# Mutating a minibinder against an HTH hxlR-type domain-containing protein

The target is an HTH hxlR-type domain-containing protein.

Target sequence: MSRKLIHNPNHCPMIHATNIIGNKWAPIIIYVLEERKLRFGQLVVFVEGISRKVLTEQLKELEQKKVVKRESFAEVPPRVEYSLTEWGKELLPILSQLCTWGAGISIDSDDEKNITIQKRV

Starting binder: PLSLEEIMKRILRIMIALKIEMNKIAKDKNAKEEYEKLKEEYDYLEKELKKKLDQFNKEEEQQ

Here is the predicted structure of the unmutated complex.
């Protein structure tokens, strides 16, 4: 099984991961959803700075990739809820480690191109 | 007083910080009691967040 995966070096599993979480919004959306079900309007509140258009696009992409589940209920008006799939939830501890690592970065401004690593309290 | 949206965001930020800490110590046998204390606080805030989400939904449906 694993020998077939090495046959084409462009099939690195890291590429699959970055296609899902390698953009600005997807990690945030995944982290906000966690173990809960949220409606579109709630996601707009929690994902600060995202436009409704971009959120719509991100949710459709995450659903297509089986990371997010969209449930529609036949109500008047219809109720739609988003949540992580079980596959999507496996990303949470991974993203937690990235968040911890990223919190240690402090970027100096101006004429110095230094990155200062600070431990978060 | 803070808006409903601001309260929701503050609760979520705290819950995220708690989850990060819980994940750091999840496999440390010597931190089991600390983990359970963090989880208890997380679970309390999750209940509070659910109340605020329900309130947010009601206000949105009335618009």
């Amino acid at each position: 099984m694993s020998r077939k995966l090495i046959h084409n070096p462009n099939h690195c599993p890291m590429i699959h991961a970055t296609n899902i979480i390698g953009n600005k919004w997807a990690p945030i959306i995944i982290y906000v959803l966690e173990e809960r079900k949220l409606r579109f309007g709630q996601l707009v509140v929690f994902v600060e700075g995202i436009s409704r258009k971009v959120l719509t696009e991100q949710l459709k992409e995450l659903e297509q990739k089986k990371v997010v589940k969209r449930e529609s209920f036949a109500e008047v008006p219809p109720r739609v809820e988003y949540s992580l799939t079980e596959w999507g939830k496996e990303l949470l501890p991974i993203l937690s480690q990235l968040c911890t690592w990223g919190a240690g970065i402090s970027i100096d401004s101006d004429d110095e191109k230094n990155i200062t690593i600070q431990k978060r309290v | 007083p803070l808006s409903l949206e601001e309260i929701m965001k503050r609760i979520l930020r705290i819950m995220i910080a708690l989850k990060i800490e819980m994940n750091k110590i999840a496999k440390d046998k010597n931190a089991k009691e600390e983990y359970e204390k963090l989880k208890e606080e997380y679970d309390y805030l999750e209940k509070e967040l659910k109340k605020k989400l329900d309130q947010f939904n009601k206000e949105e449906e009335q618009q």

None of these binders has been made or assayed; all structures and binding effects are predictions.

## Design 1: L49→W and L53→W

For binding the target, L49→W with L53→W presumably makes the binder far inferior to the running best, here the starting sequence. Both helix 2 leucines rest against target F46, and L53 also meets target L38 and Q42. The mutant cannot be placed reliably, so I can only suspect that two indoles overfill this patch. The leucines stay.

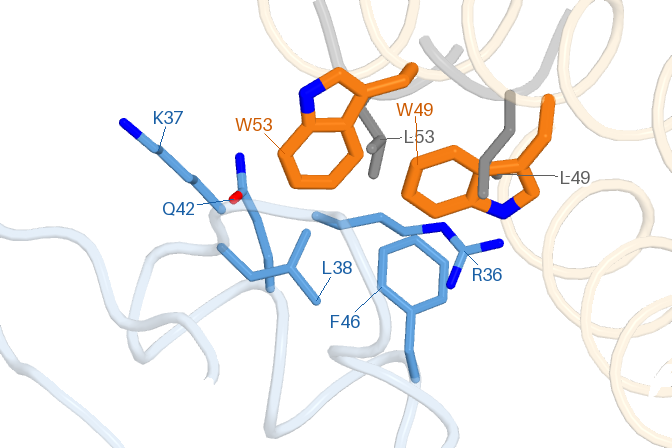
L49→W and L53→W near target L38, Q42 and F46, with old side chains gray, new ones orange and target residues blue. Each close-up shows one of several predicted models, with close polar atoms joined by dashes; some don't hold up in repeat predictions, and the text doesn't count them.

## Design 2: L53→F and E61→D

After L53→F and E61→D, the binder is predicted to hold the target far more loosely than the running best does. The phenyl ring keeps target L38 and F46 but trades Q42 for R36, while D61 preserves the salt bridge to target R39. The binder shifts, perhaps to accommodate the ring, and its Y42 loses a hydrogen bond to target R36.

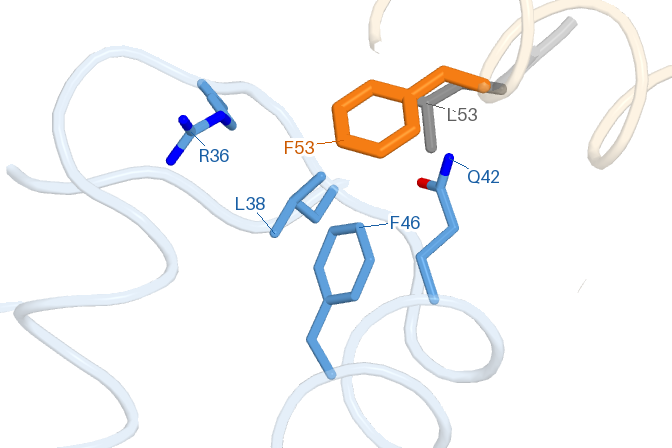
L53→F beside target R36, L38, Q42 and F46.

## Design 3: E5→K and N23→H

In the modelled complex, the E5→K, N23→H variant binds more favorably than the running best. On helix 1, residue 5 lies against target V45 either way. Where N23 only grazes target S96, H23 hydrogen-bonds to it and spreads over L92 and P93; binder I20 now reaches that serine too. The ring is a plausible source of the gain, though it is not isolated. Both mutations carry forward.

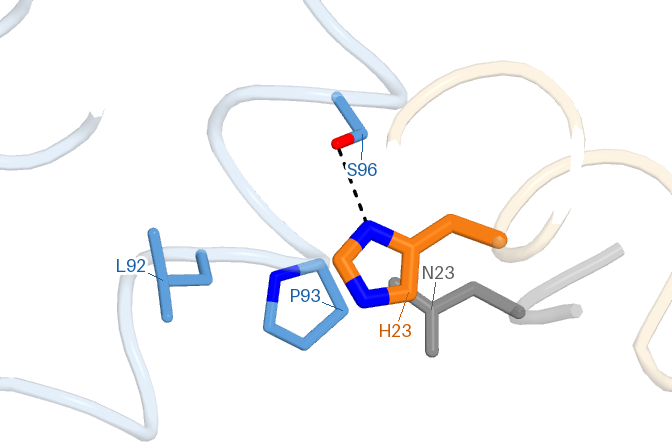
N23→H beside target L92, P93 and S96.

## Design 4: A17→M and H23→N

For A17→M with H23→N, the computed verdict is destabilizing for binding. Asparagine keeps the hydrogen bond to target S96 but gives up L92 and P93, and the binder moves. M17, like the alanine, merely brushes the target around I115. This suggests that the hydrogen bond alone cannot replace the ring.

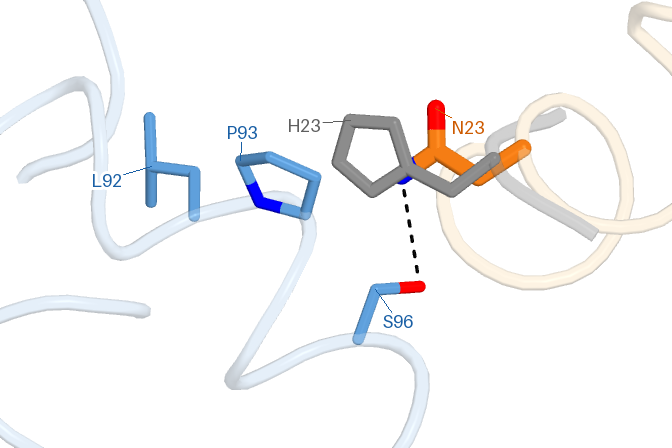
H23→N beside target L92, P93 and S96.

## Design 5: H23→Y and L53→Q

The H23→Y, L53→Q variant is expected to bind less strongly than the running best. Tyrosine covers the same target residues as histidine but lacks the hydrogen bond to S96. Polar Q53 keeps only target Q42, abandoning hydrophobic L38 and F46. Either loss could be responsible.

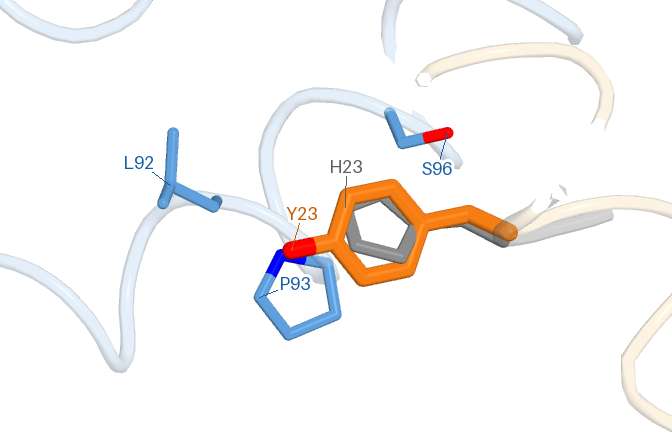
H23→Y beside target L92, P93 and S96.

## Design 6: K19→M and Y42→M

With K19→M and Y42→M, predicted binding worsens sharply. M19 lies against target Y31, E34 and L92 but cannot form lysine's salt bridge to E34. M42 loses tyrosine's hydrogen bonds to target E34 and R36. A new salt bridge from binder E46 to target R36 apparently cannot compensate on this charged loop.

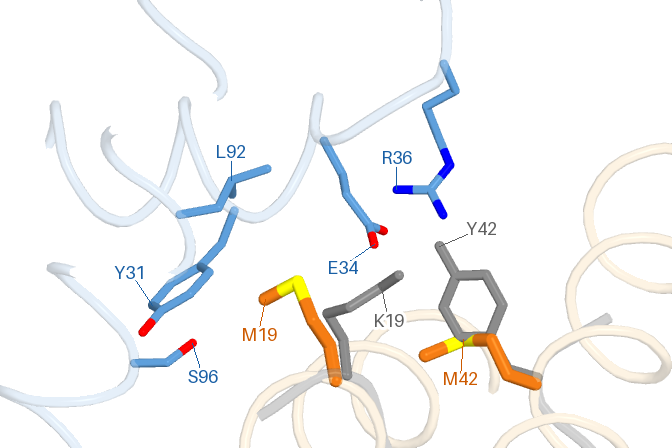
K19→M and Y42→M near target Y31, E34, R36 and L92.

## Design 7: R13→V and E61→W

R13→V with E61→W yields a binder predicted to be far inferior to the running best. Salt bridges to target E48 and R39, respectively, disappear. Valine finds no stable partner, and tryptophan settles against target P77, seemingly a poor exchange for paired charges.

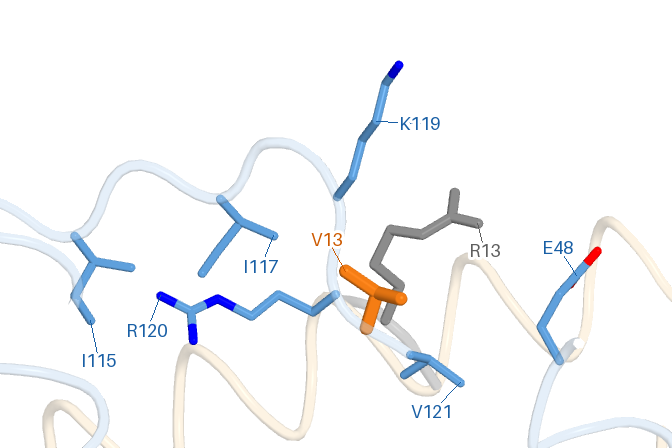
R13→V near target E48, I115 and I117.

## Design 8: K9→R and A17→M

After K9→R and A17→M, the modelled binder holds on about as tightly as the running best. Arginine gains a hydrogen bond to the backbone of target V45 but drops lysine's salt bridge to target E48, possibly an even trade. M17 makes no lasting contact. Design 3 remains the running best.

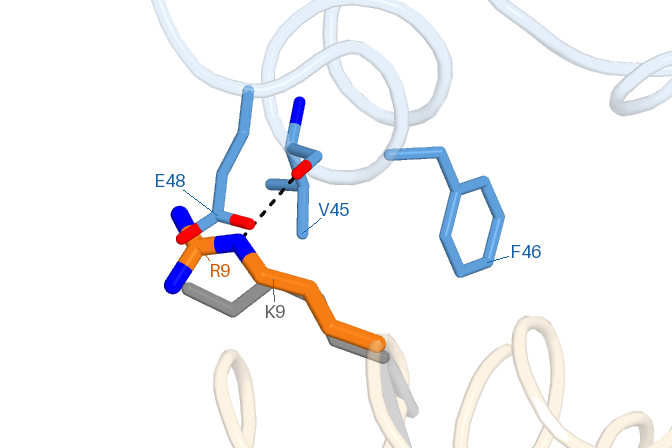
K9→R beside target V45, F46 and E48.

## Design 9: K19→Y and I20→H

In the computed complex, the K19→Y, I20→H variant binds far less favorably than the running best. Y19 still touches target E34, without the salt bridge. H20 hydrogen-bonds to target S96 but leaves Y31 and C99, which probably prefer a nonpolar neighbor. The binder shifts, and its H23 lets go of target L92 and S96.

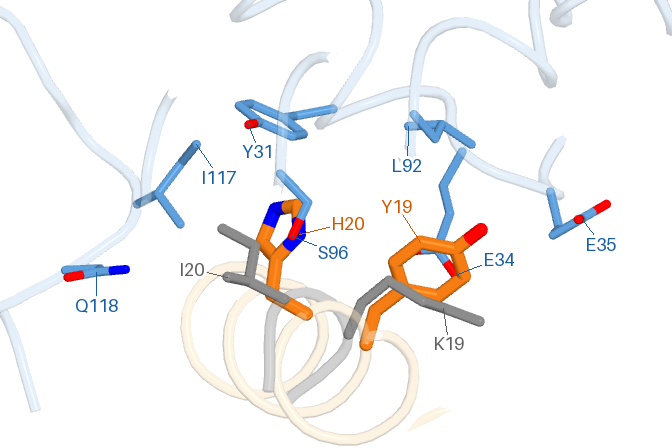
K19→Y and I20→H near target Y31, E34, L92 and S96.

## Design 10: A17→M and Y42→H

The prediction for A17→M with Y42→H is destabilized binding. Neither new side chain engages the target steadily; histidine may be too short to reproduce tyrosine's hydrogen bonds to target E34 and R36. Binder I20 and H23 also lose some packing.

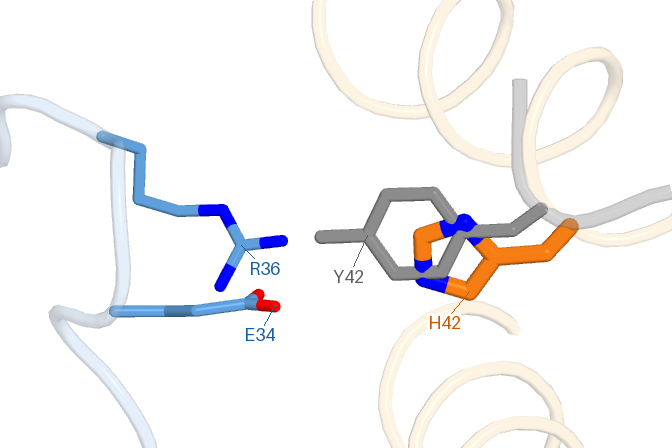
Y42→H beside target E34 and R36.

## Design 11: K5→E and F56→W

The K5→E, F56→W variant is expected to bind about as strongly as the running best. Residue 5 meets target V45 with either charge, and W56 keeps target Q42 and V45 while losing G41. Elsewhere, binder E60 gains a salt bridge to target R39 as binder K9 loses one to target E48, so gains and losses may cancel. Neither mutation is kept.

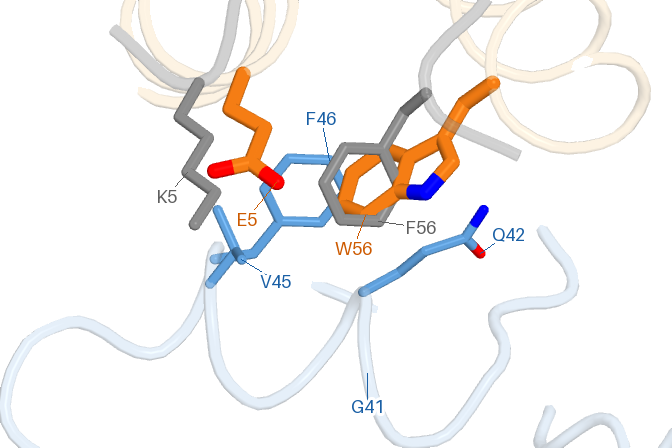
K5→E and F56→W near target G41, Q42, V45 and F46.

## Design 12: I20→V and F56→Y

With I20→V and F56→Y, computed binding worsens greatly. The shorter valine retains target Y31 and C99 but not S96; tyrosine retains target Q42 and V45 but not G41. These modest contact changes do not explain so large a drop.

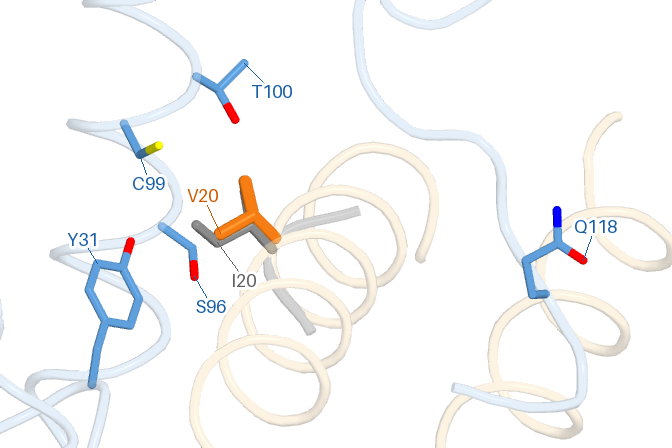
I20→V near target Y31, S96 and C99.

## Design 13: K24→W and E61→W

K24→W with E61→W is predicted to leave the binder far inferior to the running best. W24 keeps target T100 but loses I107, and W61 again exchanges the salt bridge with target R39 for contact with P77. The binder shifts, perhaps under the added bulk, and its H23 no longer hydrogen-bonds to target S96.

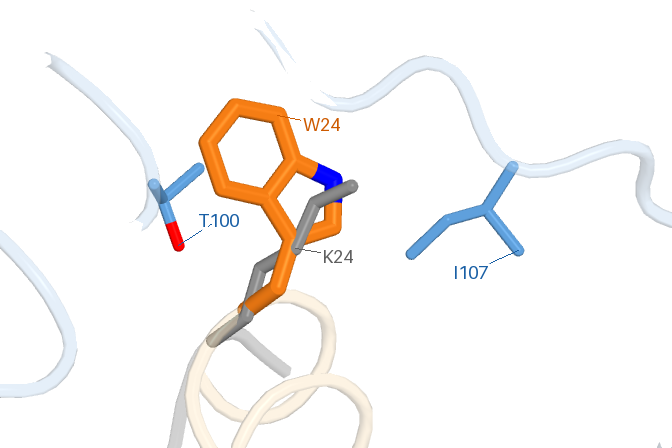
K24→W beside target T100 and I107.

## Design 14: K19→H and L53→T

After K19→H and L53→T, the predicted grip is far looser than that of the running best. H19 touches target E34 without a salt bridge, and the small threonine reaches target F46 but neither L38 nor Q42. A charge pair and a hydrophobic patch thus both seem weakened.

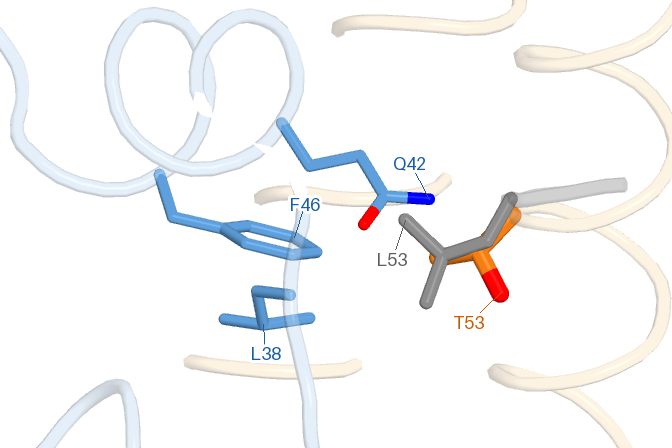
L53→T beside target L38, Q42 and F46.

## Design 15: K9→R and N57→D

In the modelled complex, the K9→R, N57→D variant binds more favorably than the running best. This time R9 hydrogen-bonds to the backbone of target V45 while retaining the salt bridge to E48. D57 keeps asparagine's hydrogen bond to target Q42 and turns simple contact with R39 into a salt bridge. Each adds a polar interaction without sacrificing one, so either may contribute. Both carry forward.

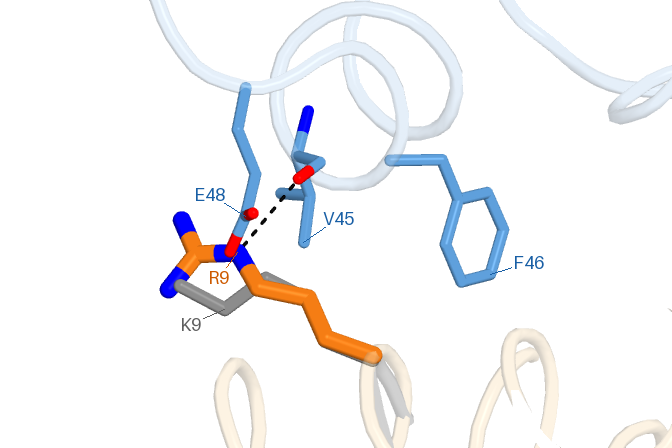
K9→R beside target V45, F46 and E48.

## Design 16: K27→G and Y42→H

For K27→G with Y42→H, the computed verdict is strongly destabilizing for binding relative to the new running best. No trustworthy arrangement of the complex emerges. Loop residue K27 has no stable target contact to lose, but glycine might loosen the binder, and histidine may again miss target E34 and R36.

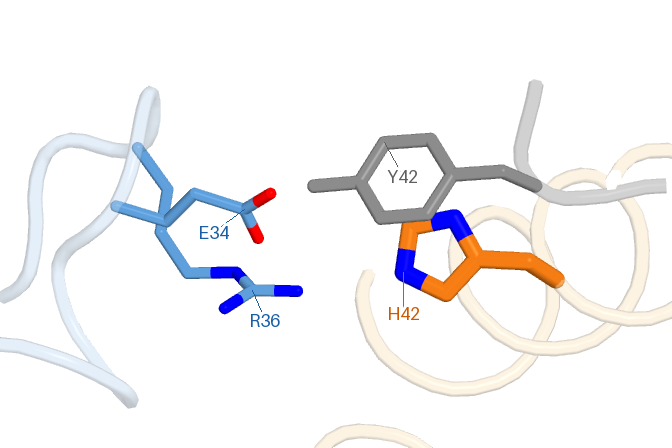
Y42→H beside target E34 and R36.

## Design 17: I16→Q and F56→Y

The I16→Q, F56→Y variant is expected to bind less strongly than the running best. Q16 still meets target Y31, though an amide probably suits that ring less well than isoleucine does. Y56 again loses target G41, and binder R9 loses its salt bridge to target E48.

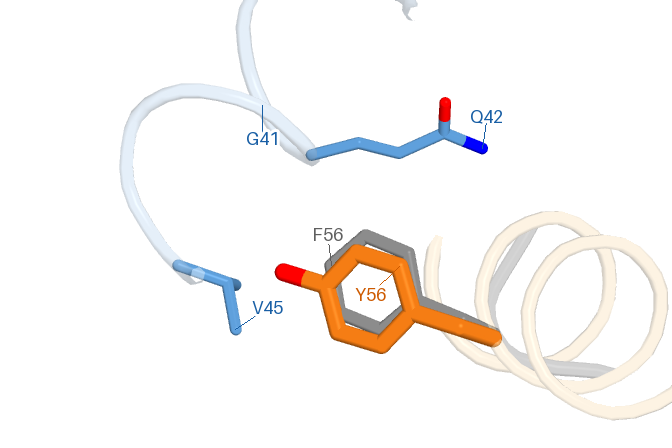
F56→Y beside target G41, Q42 and V45.

## Design 18: E46→W and F56→Q

With E46→W and F56→Q, predicted binding worsens severely. In the running best, E46 has no consistent partner, whereas F56 covers target G41, Q42 and V45. Losing that ring is a plausible cause, but the mutant's placement is too uncertain to tell.

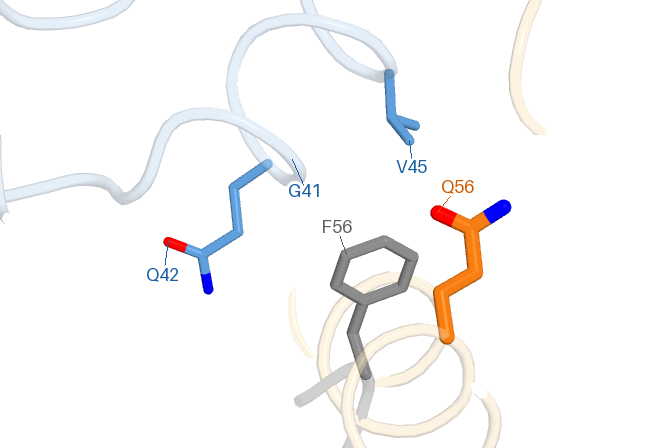
F56→Q beside target G41, Q42 and V45.

## What the target wants from a binder

The overall best is design 15, which carries E5→K, K9→R, N23→H and N57→D and is predicted to bind far better than the start.

Final binder: PLSLKEIMRRILRIMIALKIEMHKIAKDKNAKEEYEKLKEEYDYLEKELKKKLDQFDKEEEQQ

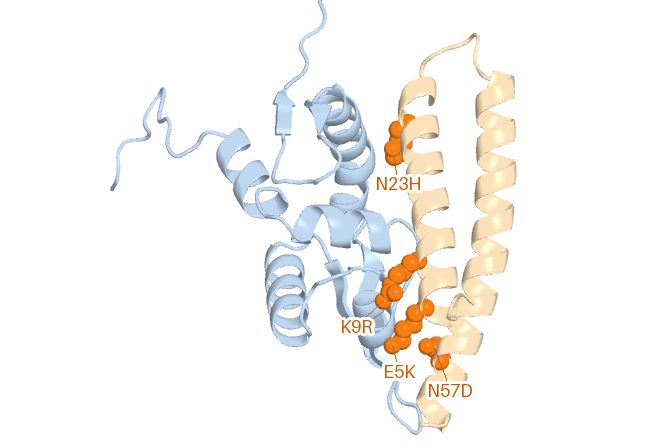
The final complex, with the target pale blue, the binder pale orange and side chains that differ from the start as orange spheres.

Since mutations come in pairs, preferences at single positions are inferences. The predictions favor a hydrophobic center of moderate bulk: binder M8, L12, L49 and L53 around target F46, and binder I16 and I20 on target Y31. Binder position 56 suits phenylalanine, or possibly tryptophan, against target Q42 and V45.

Around this center, they favor matched polar partners: binder R9 and R13 for target E48, K19 for target E34, Y42 for target E34 and R36, and D57 for target R39 and Q42. At binder position 23, histidine offers both a ring for target L92 and P93 and a hydrogen bond for S96. Binder position 5 appears to accept either charge.

They disfavor designs that trade salt bridges for hydrophobic contact, replace binder Y42, resize L53 or make it polar, put valine or histidine at 20, or put tyrosine or glutamine at 56.